A minibinder against a pyrophosphokinase from Balneolaceae

The binder covered a patch of helices, strands and loops on 2-amino-4-hydroxy-6-hydroxymethyldihydropteridine pyrophosphokinase, where tryptophan, cysteine and methionine lay among charged side chains. All structures and effects described here were computed, and none was measured.

Target sequence: MDTVIIAAGSNLGDRHDYLKKAGKFLSELSEGIVKKSSIWESEPVGDAKYTFLNSAILIETTRKPDELLNLLKDFERKCGREKDPQRWGPRVLDLDIIGFGDLVIDRETLIIPHPEYHRRLFVLCPMMEIIPEWTDPRNQKGLREIVGKAPEIEIKKTDLRW

Starting binder, 88 residues in three helices: MSEEEERRYNRRKIEAYLKIYREAVEELNKLEDLKEKEEELRVILVLIEIILDMIKESGDEFYDKDYEALKRERNRMKDLYKEVKRRR

The predicted pose of the binder on its target:
Amino acid sequence: MDTVIIAAGSNLGDRHDYLKKAGKFLSELSEGIVKKSSIWESEPVGDAKYTFLNSAILIETTRKPDELLNLLKDFERKCGREKDPQRWGPRVLDLDIIGFGDLVIDRETLIIPHPEYHRRLFVLCPMMEIIPEWTDPRNQKGLREIVGKAPEIEIKKTDLRW
Amino acid sequence: MSEEEERRYNRRKIEAYLKIYREAVEELNKLEDLKEKEEELRVILVLIEIILDMIKESGDEFYDKDYEALKRERNRMKDLYKEVKRRR
Repeated sequence: MDTVIIAAGSNLGDRHDYLKKAGKFLSELSEGIVKKSSIWESEPVGDAKYTFLNSAILIETTRKPDELLNLLKDFERKCGREKDPQRWGPRVLDLDIIGFGDLVIDRETLIIPHPEYHRRLFVLCPMMEIIPEWTDPRNQKGLREIVGKAPEIEIKKTDLRW
Repeated sequence: MSEEEERRYNRRKIEAYLKIYREAVEELNKLEDLKEKEEELRVILVLIEIILDMIKESGDEFYDKDYEALKRERNRMKDLYKEVKRRR
């Protein structure tokens, strides 16, 4: 059974509601413990109108990485397809596998640890809440060092729960 | 879980983060380089927000003094962070 860290983000529509739906879905995928972060709010990215709401969850699974990825993408599509005929632009919900046990995977369809997480305070801050002892299996750097070196953004912890 | 068991679990969690916070402050006090200070202060400010929330959510009066002290430290660390960035 492997410990998996999944980041969730939403910046369009009822962002908090999308994260709550994601939290329920992701919690039900777990075969063991569940740890959810708080929701953090960060500045808009690209041409997005609204701030991003971001959180992270730690689950345990016997599923393989590709299997889990497919489940996450199916859930994203379900959330997004209801009202959006065009897929380019602000997303209603993003689910990303950040880490999967101690695995290092470098495939076109799946890169683990996530290739950009170390530059994203909106992922790292939630991670500090649920796994402060995180060590990147690719380079053995600890989460505290990674947080300190990440690019600065406007981000704050909210009172919202998911 | 009983109310007492939940309180013990919450206390263990809060204590773990307070330890991490104290270690980060000790590291900050040893640093001379402004860029390194800036990096450590970012970590400290994230930790303070997390700990303040955990104490508030716990409702545990045992941490009332820690809560008030951390709010003061947050202000001090924010001011220090601004000063370090300005001088960098």

Each mutant was built on the parent sequence, the best design so far, and replaced it only where stated. Swaps always refer to binder residues, and their contact partners belong to the target.

The first swap, R42Q in helix 2, replaced an arginine that hydrogen-bonded to the target backbone at G148 and A150. Checked in silico, it looked like an upgrade and became the parent sequence. Q42 bonded to the backbone of V147 and A150, suggesting that a shorter, neutral amide suited this site.

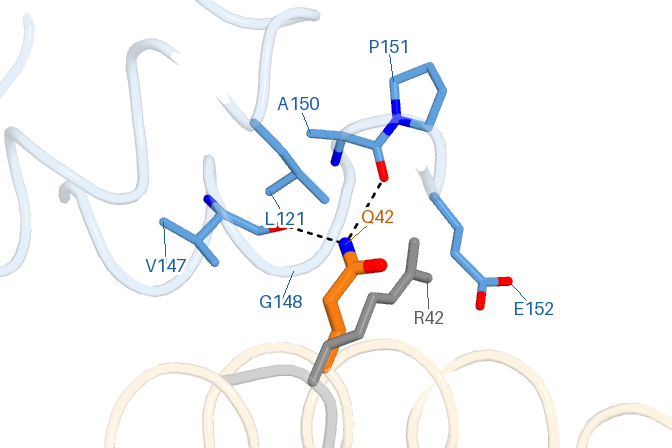
R42Q, with the old side chain gray, the new one orange, and target residues including V147, G148 and A150 blue. Here and below, any dashes link polar atoms that lie close in one sampled model; the text counts only contacts that most of the models share.

V43A, L47P and K56M in helix 2 came with Y81W in helix 3. V43 had rested against target R144 and V147, L47 had met M128, K56 had grazed D159, and Y81 had hydrogen-bonded to E152. Predicted engagement was severely impaired. No reliable complex emerged, perhaps because proline disrupted helix 2, though no swap was tested alone.

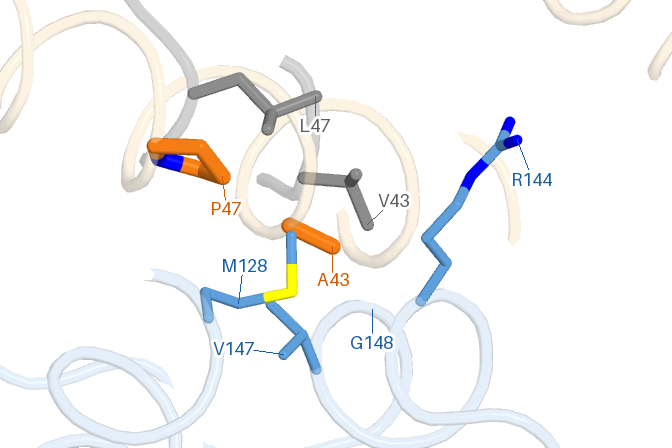
V43A and L47P, overlaid on the parent's pose, near target M128, R144 and V147.

Another mutant combined R12L, Q42K, I50F and D53E. R12 in helix 1 had no lasting partner. In helix 2, Q42 held the target backbone, I50 nestled against W40, M128 and E129, and D53 formed salt bridges with K157 and R161. Binding was expected to be far poorer. The binder could not be placed with confidence, and crowding by phenylalanine was only one possible cause.

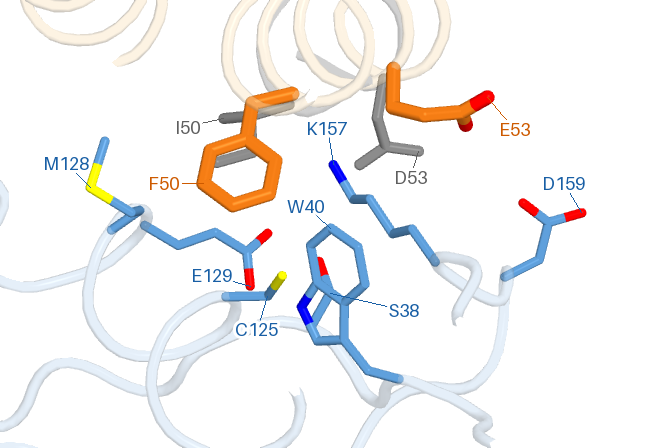
I50F and D53E near target W40, M128, E129 and K157.

I20M and A24V altered helix 1, where I20 lay against target P132 and A24 scarcely reached R144. In silico, the pair appeared to be an upgrade and was carried forward. M20 kept the P132 contact and V24 settled against R144, while binder Q42 added a backbone bond to G148 and binder Y17 stopped packing against E129. Fuller packing may have helped, but neither swap could be credited separately.

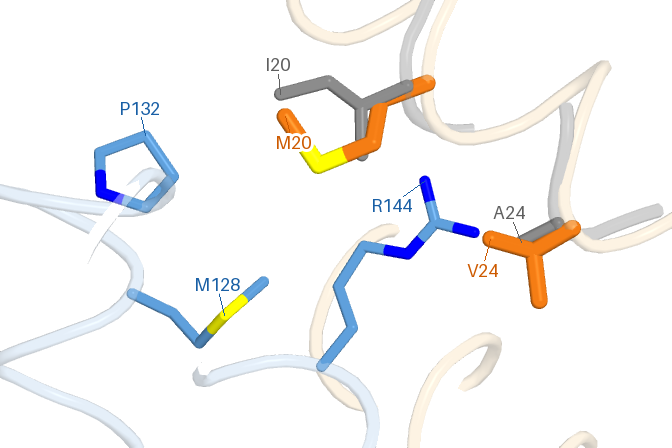
I20M and A24V beside target M128, P132 and R144.

K13E and Y17H in helix 1 accompanied E57R in helix 2 and L80Y in helix 3. Y17 had hydrogen-bonded to the target backbone at M128 and E129, E57 had brushed R161, and K13 and L80 had lacked steady partners. Modelled engagement was enhanced, and all four swaps entered the parent sequence. E13 formed a salt bridge with K35, H17 kept the backbone bonds and leaned on P132, and binder M20 reached M128. These gains plausibly outweighed placing R57 near the like-charged K157 and R161. Y80 made no lasting contact.

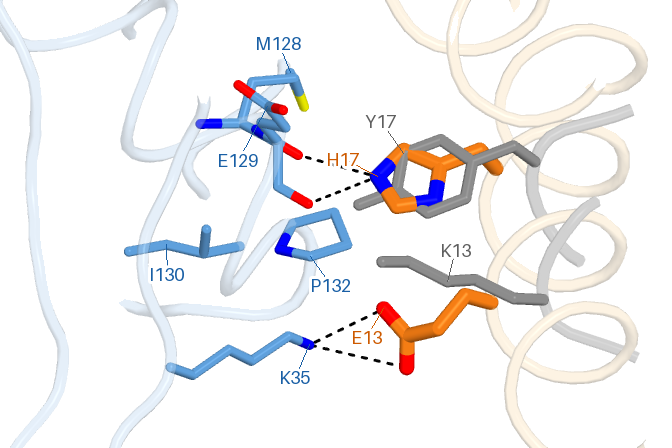
Y17H and K13E with target K35, M128, E129 and P132.

E13A, M20I and E23R in helix 1 were joined by V46R in helix 2. E13 had paired with target K35, M20 had touched M128 and P132, E23 had skimmed R144, and V46 had sat against C125 and M128. Binding was predicted to be much poorer. No dependable arrangement was found, possibly because arginine brought bulk and charge to a nonpolar site.

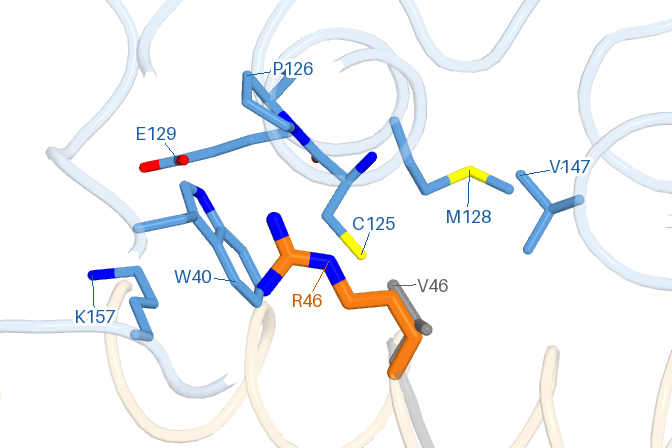
V46R, overlaid on the parent's pose, near target W40, C125 and M128.

Y9D replaced a helix 1 tyrosine that only grazed target K35. The computed result looked like a wash. Despite its complementary charge, D9 found no steady partner, so the position was probably peripheral.

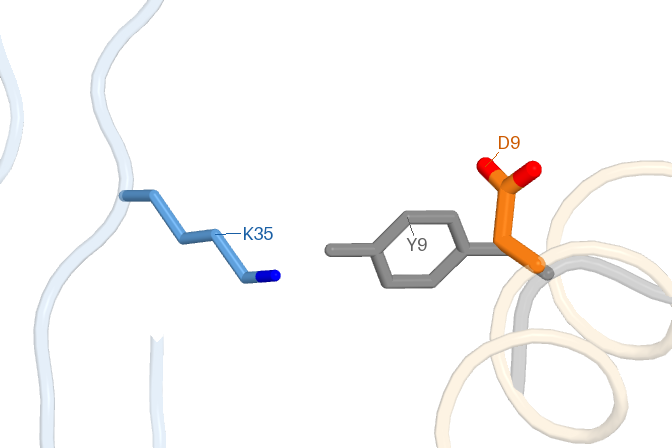
Y9D beside target K35.

E39D, L47F, E49P and R57K all fell in helix 2. E39 had touched target G148 and paired with K149, L47 had met M128, E49 had brushed K157, and R57 had stood near K157 and R161. Engagement was predicted to be preserved. The first three positions kept their partners, K57 remained near K157, and binder M20 lost M128. The contacts did not explain why a helical proline was tolerated.

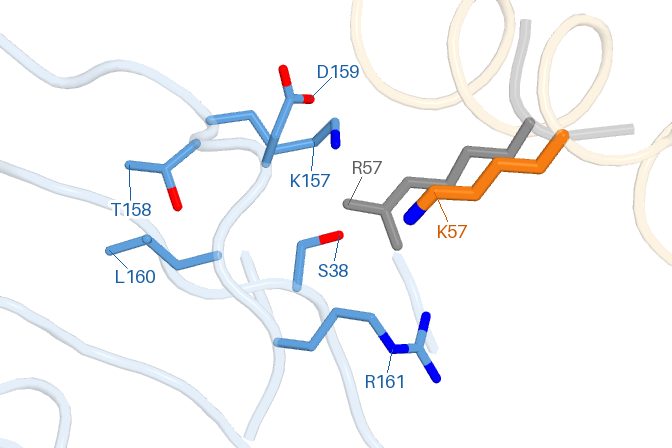
R57K near target K157, D159 and R161.

E39N and E40A neutralized two helix 2 glutamates, salt-bridged to target K149 and R144 respectively. Expected binding was comparable. Both bridges vanished, but N39 lay against G148 and K149, while binder E23 and E27 paired with R144 and binder M20 packed against it. Neighboring acids apparently could substitute for E40.

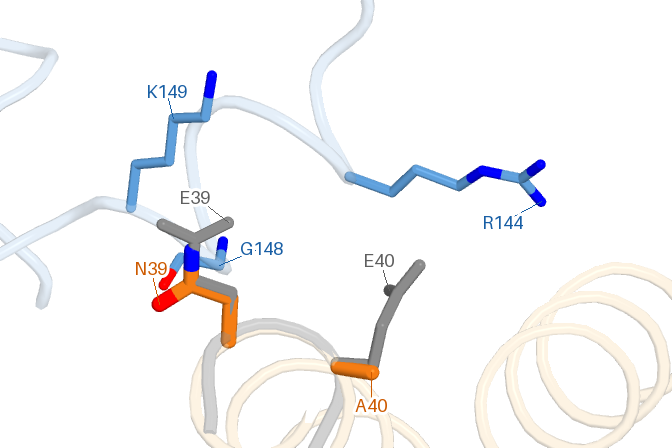
E39N and E40A with target R144, G148 and K149.

E23D, E40G, E49K and K85E spanned all three helices. E23 and E49 had lightly touched target R144 and K157 respectively, while E40 had paired with R144 and K85 with E152. In silico, this looked like a large downgrade. K49 reached W40 and the I155 backbone, and binder E27 took over the R144 bridge, but E85 now faced the negative E152. That repulsion, or a helix loosened by glycine, may have been responsible.

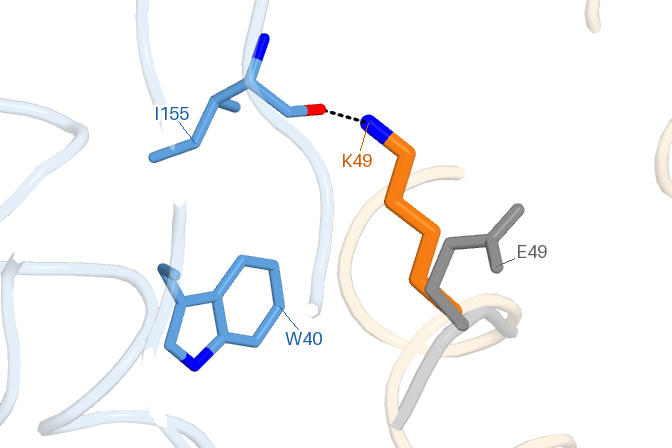
E49K beside target W40 and I155.

I50M changed only the isoleucine seated against target W40, M128 and E129. Modelled engagement was greatly impaired. M50 retained those partners, but binder V46 lost M128, suggesting that the longer, flexible chain disturbed the adjacent packing.

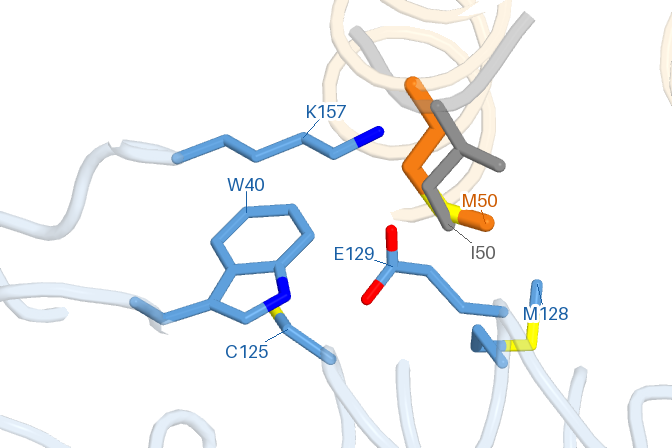
I50M among target W40, M128 and E129.

E40K, L47M, I50K and Y81F came together. E40 had paired with target R144, L47 had touched M128, I50 had occupied the site beside W40, and Y81 had rested on E152. Predicted binding was far poorer. The model settled on no credible complex, conceivably because lysine was costly to bury at position 50 or was repelled at position 40.

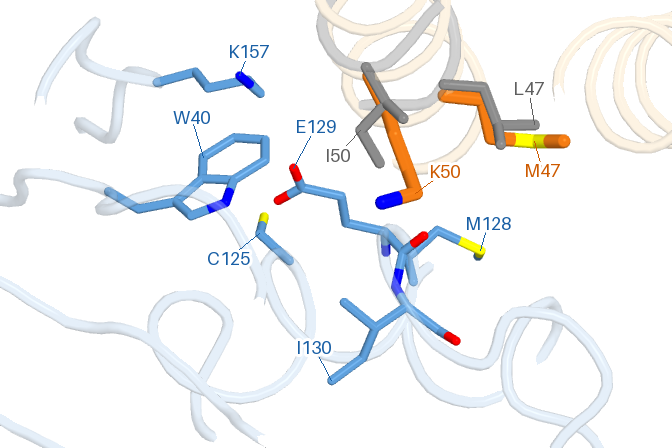
I50K and L47M, overlaid on the parent's pose, near target W40, M128 and E129.

E27R and I50L replaced a helix 1 glutamate that skimmed target R144 and the isoleucine facing W40, M128 and E129. By computation, the pair seemed a downgrade. R27 pressed against the like-charged R144, while L50 kept the old partners and added K157. Either repulsion or leucine's different branching could have caused the loss.

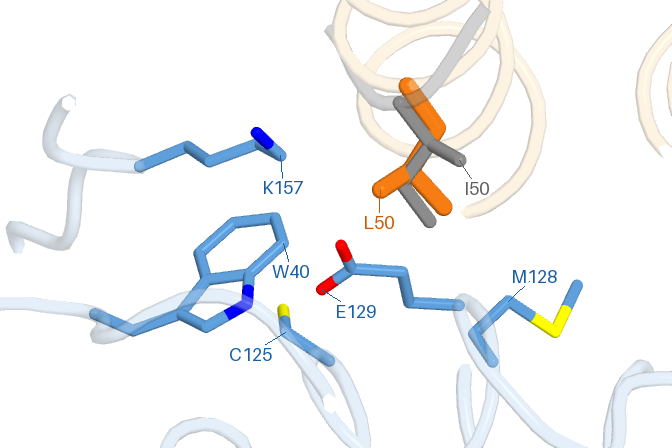
I50L with target W40, M128, E129 and K157.

E23S, E27D, E40D and I50V shortened three acids around target R144, of which only E40 had formed a salt bridge, and the isoleucine beside W40 and M128. Engagement was expected to be preserved. D27 and D40 both paired with R144, and binder D53 gained a hydrogen bond to S38. V50 lost M128 but kept W40 and E129. Valine, branched at the beta carbon like isoleucine, may have fitted adequately, or the polar gains may have masked a cost.

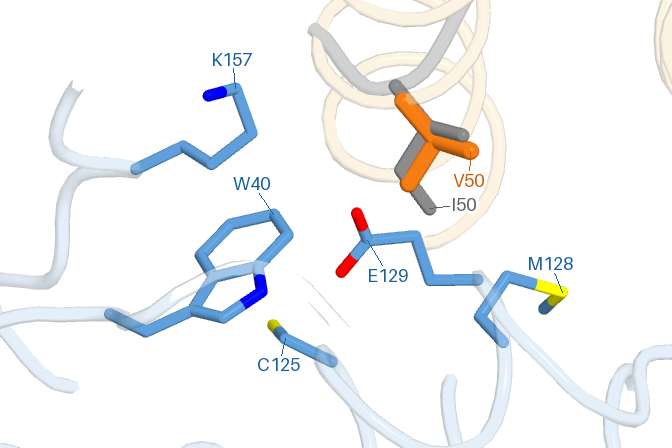
I50V near target W40, M128 and E129.

V46W enlarged the valine lying against target C125 and M128. Computed binding was much poorer. W46 touched W40, L121, C125 and I155, but both it and binder M20 lost M128. The bulky ring probably displaced a closer fit.

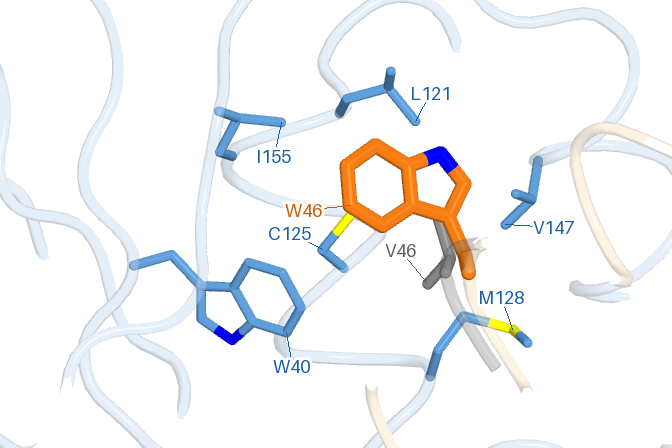
V46W among target W40, L121, C125, M128 and I155.

I50K put a lysine where isoleucine had met target W40, M128 and E129. Checked in silico, it looked like a severe downgrade. No trustworthy pose remained, consistent with a penalty for burying charge against tryptophan and methionine, even with E129 nearby.

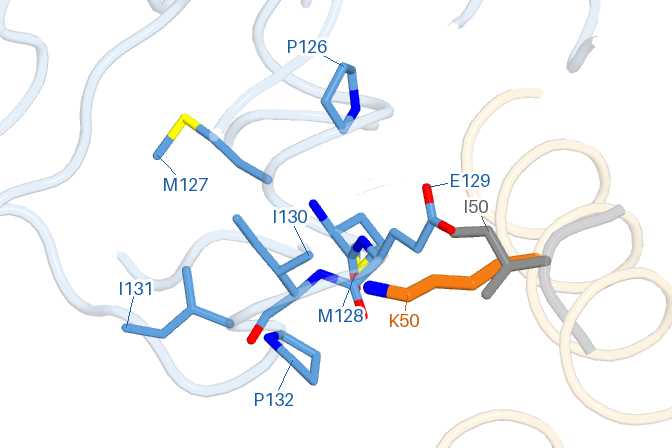
I50K, overlaid on the parent's pose, near target M128 and E129.

The best design carried K13E, Y17H, I20M, A24V, R42Q, E57R and L80Y. It was predicted to bind far better than the starting binder, through a confidently modelled interface.

Final sequence: MSEEEERRYNRREIEAHLKMYREVVEELNKLEDLKEKEEELQVILVLIEIILDMIKRSGDEFYDKDYEALKRERNRMKDYYKEVKRRR

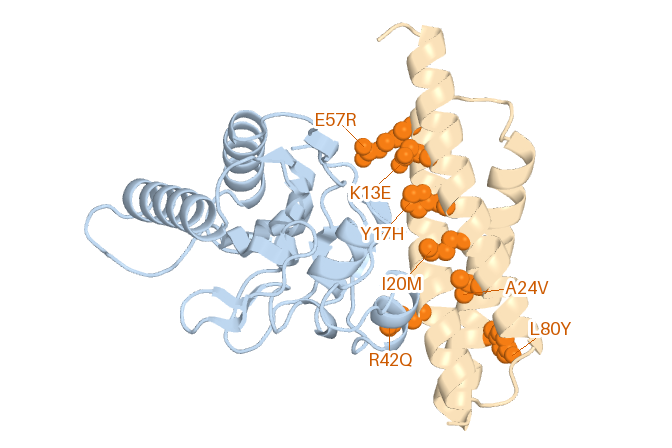
The whole final complex, with the target pale blue, the binder pale orange, and side chains that differ from the start as orange spheres.

The predictions favored a nonpolar center on binder helix 2, formed by V43, V46, L47 and I50. Position 46 did best with compact valine and position 50 with beta-branched isoleucine, or perhaps valine. Around this center they favored glutamine at 42 for the target backbone and, as tested in groups, M20 with V24 and E13 with H17. The preferred rim set acids near target K35, R144 and K157 and a lysine near E152, although the salt bridges from binder positions 39 and 40 were dispensable. The predictions argued most clearly against tryptophan at 46 and methionine or lysine at 50. Less certainly, since these came with other swaps, they disfavored arginine at 46, proline at 47, and like charges facing target R144 or E152.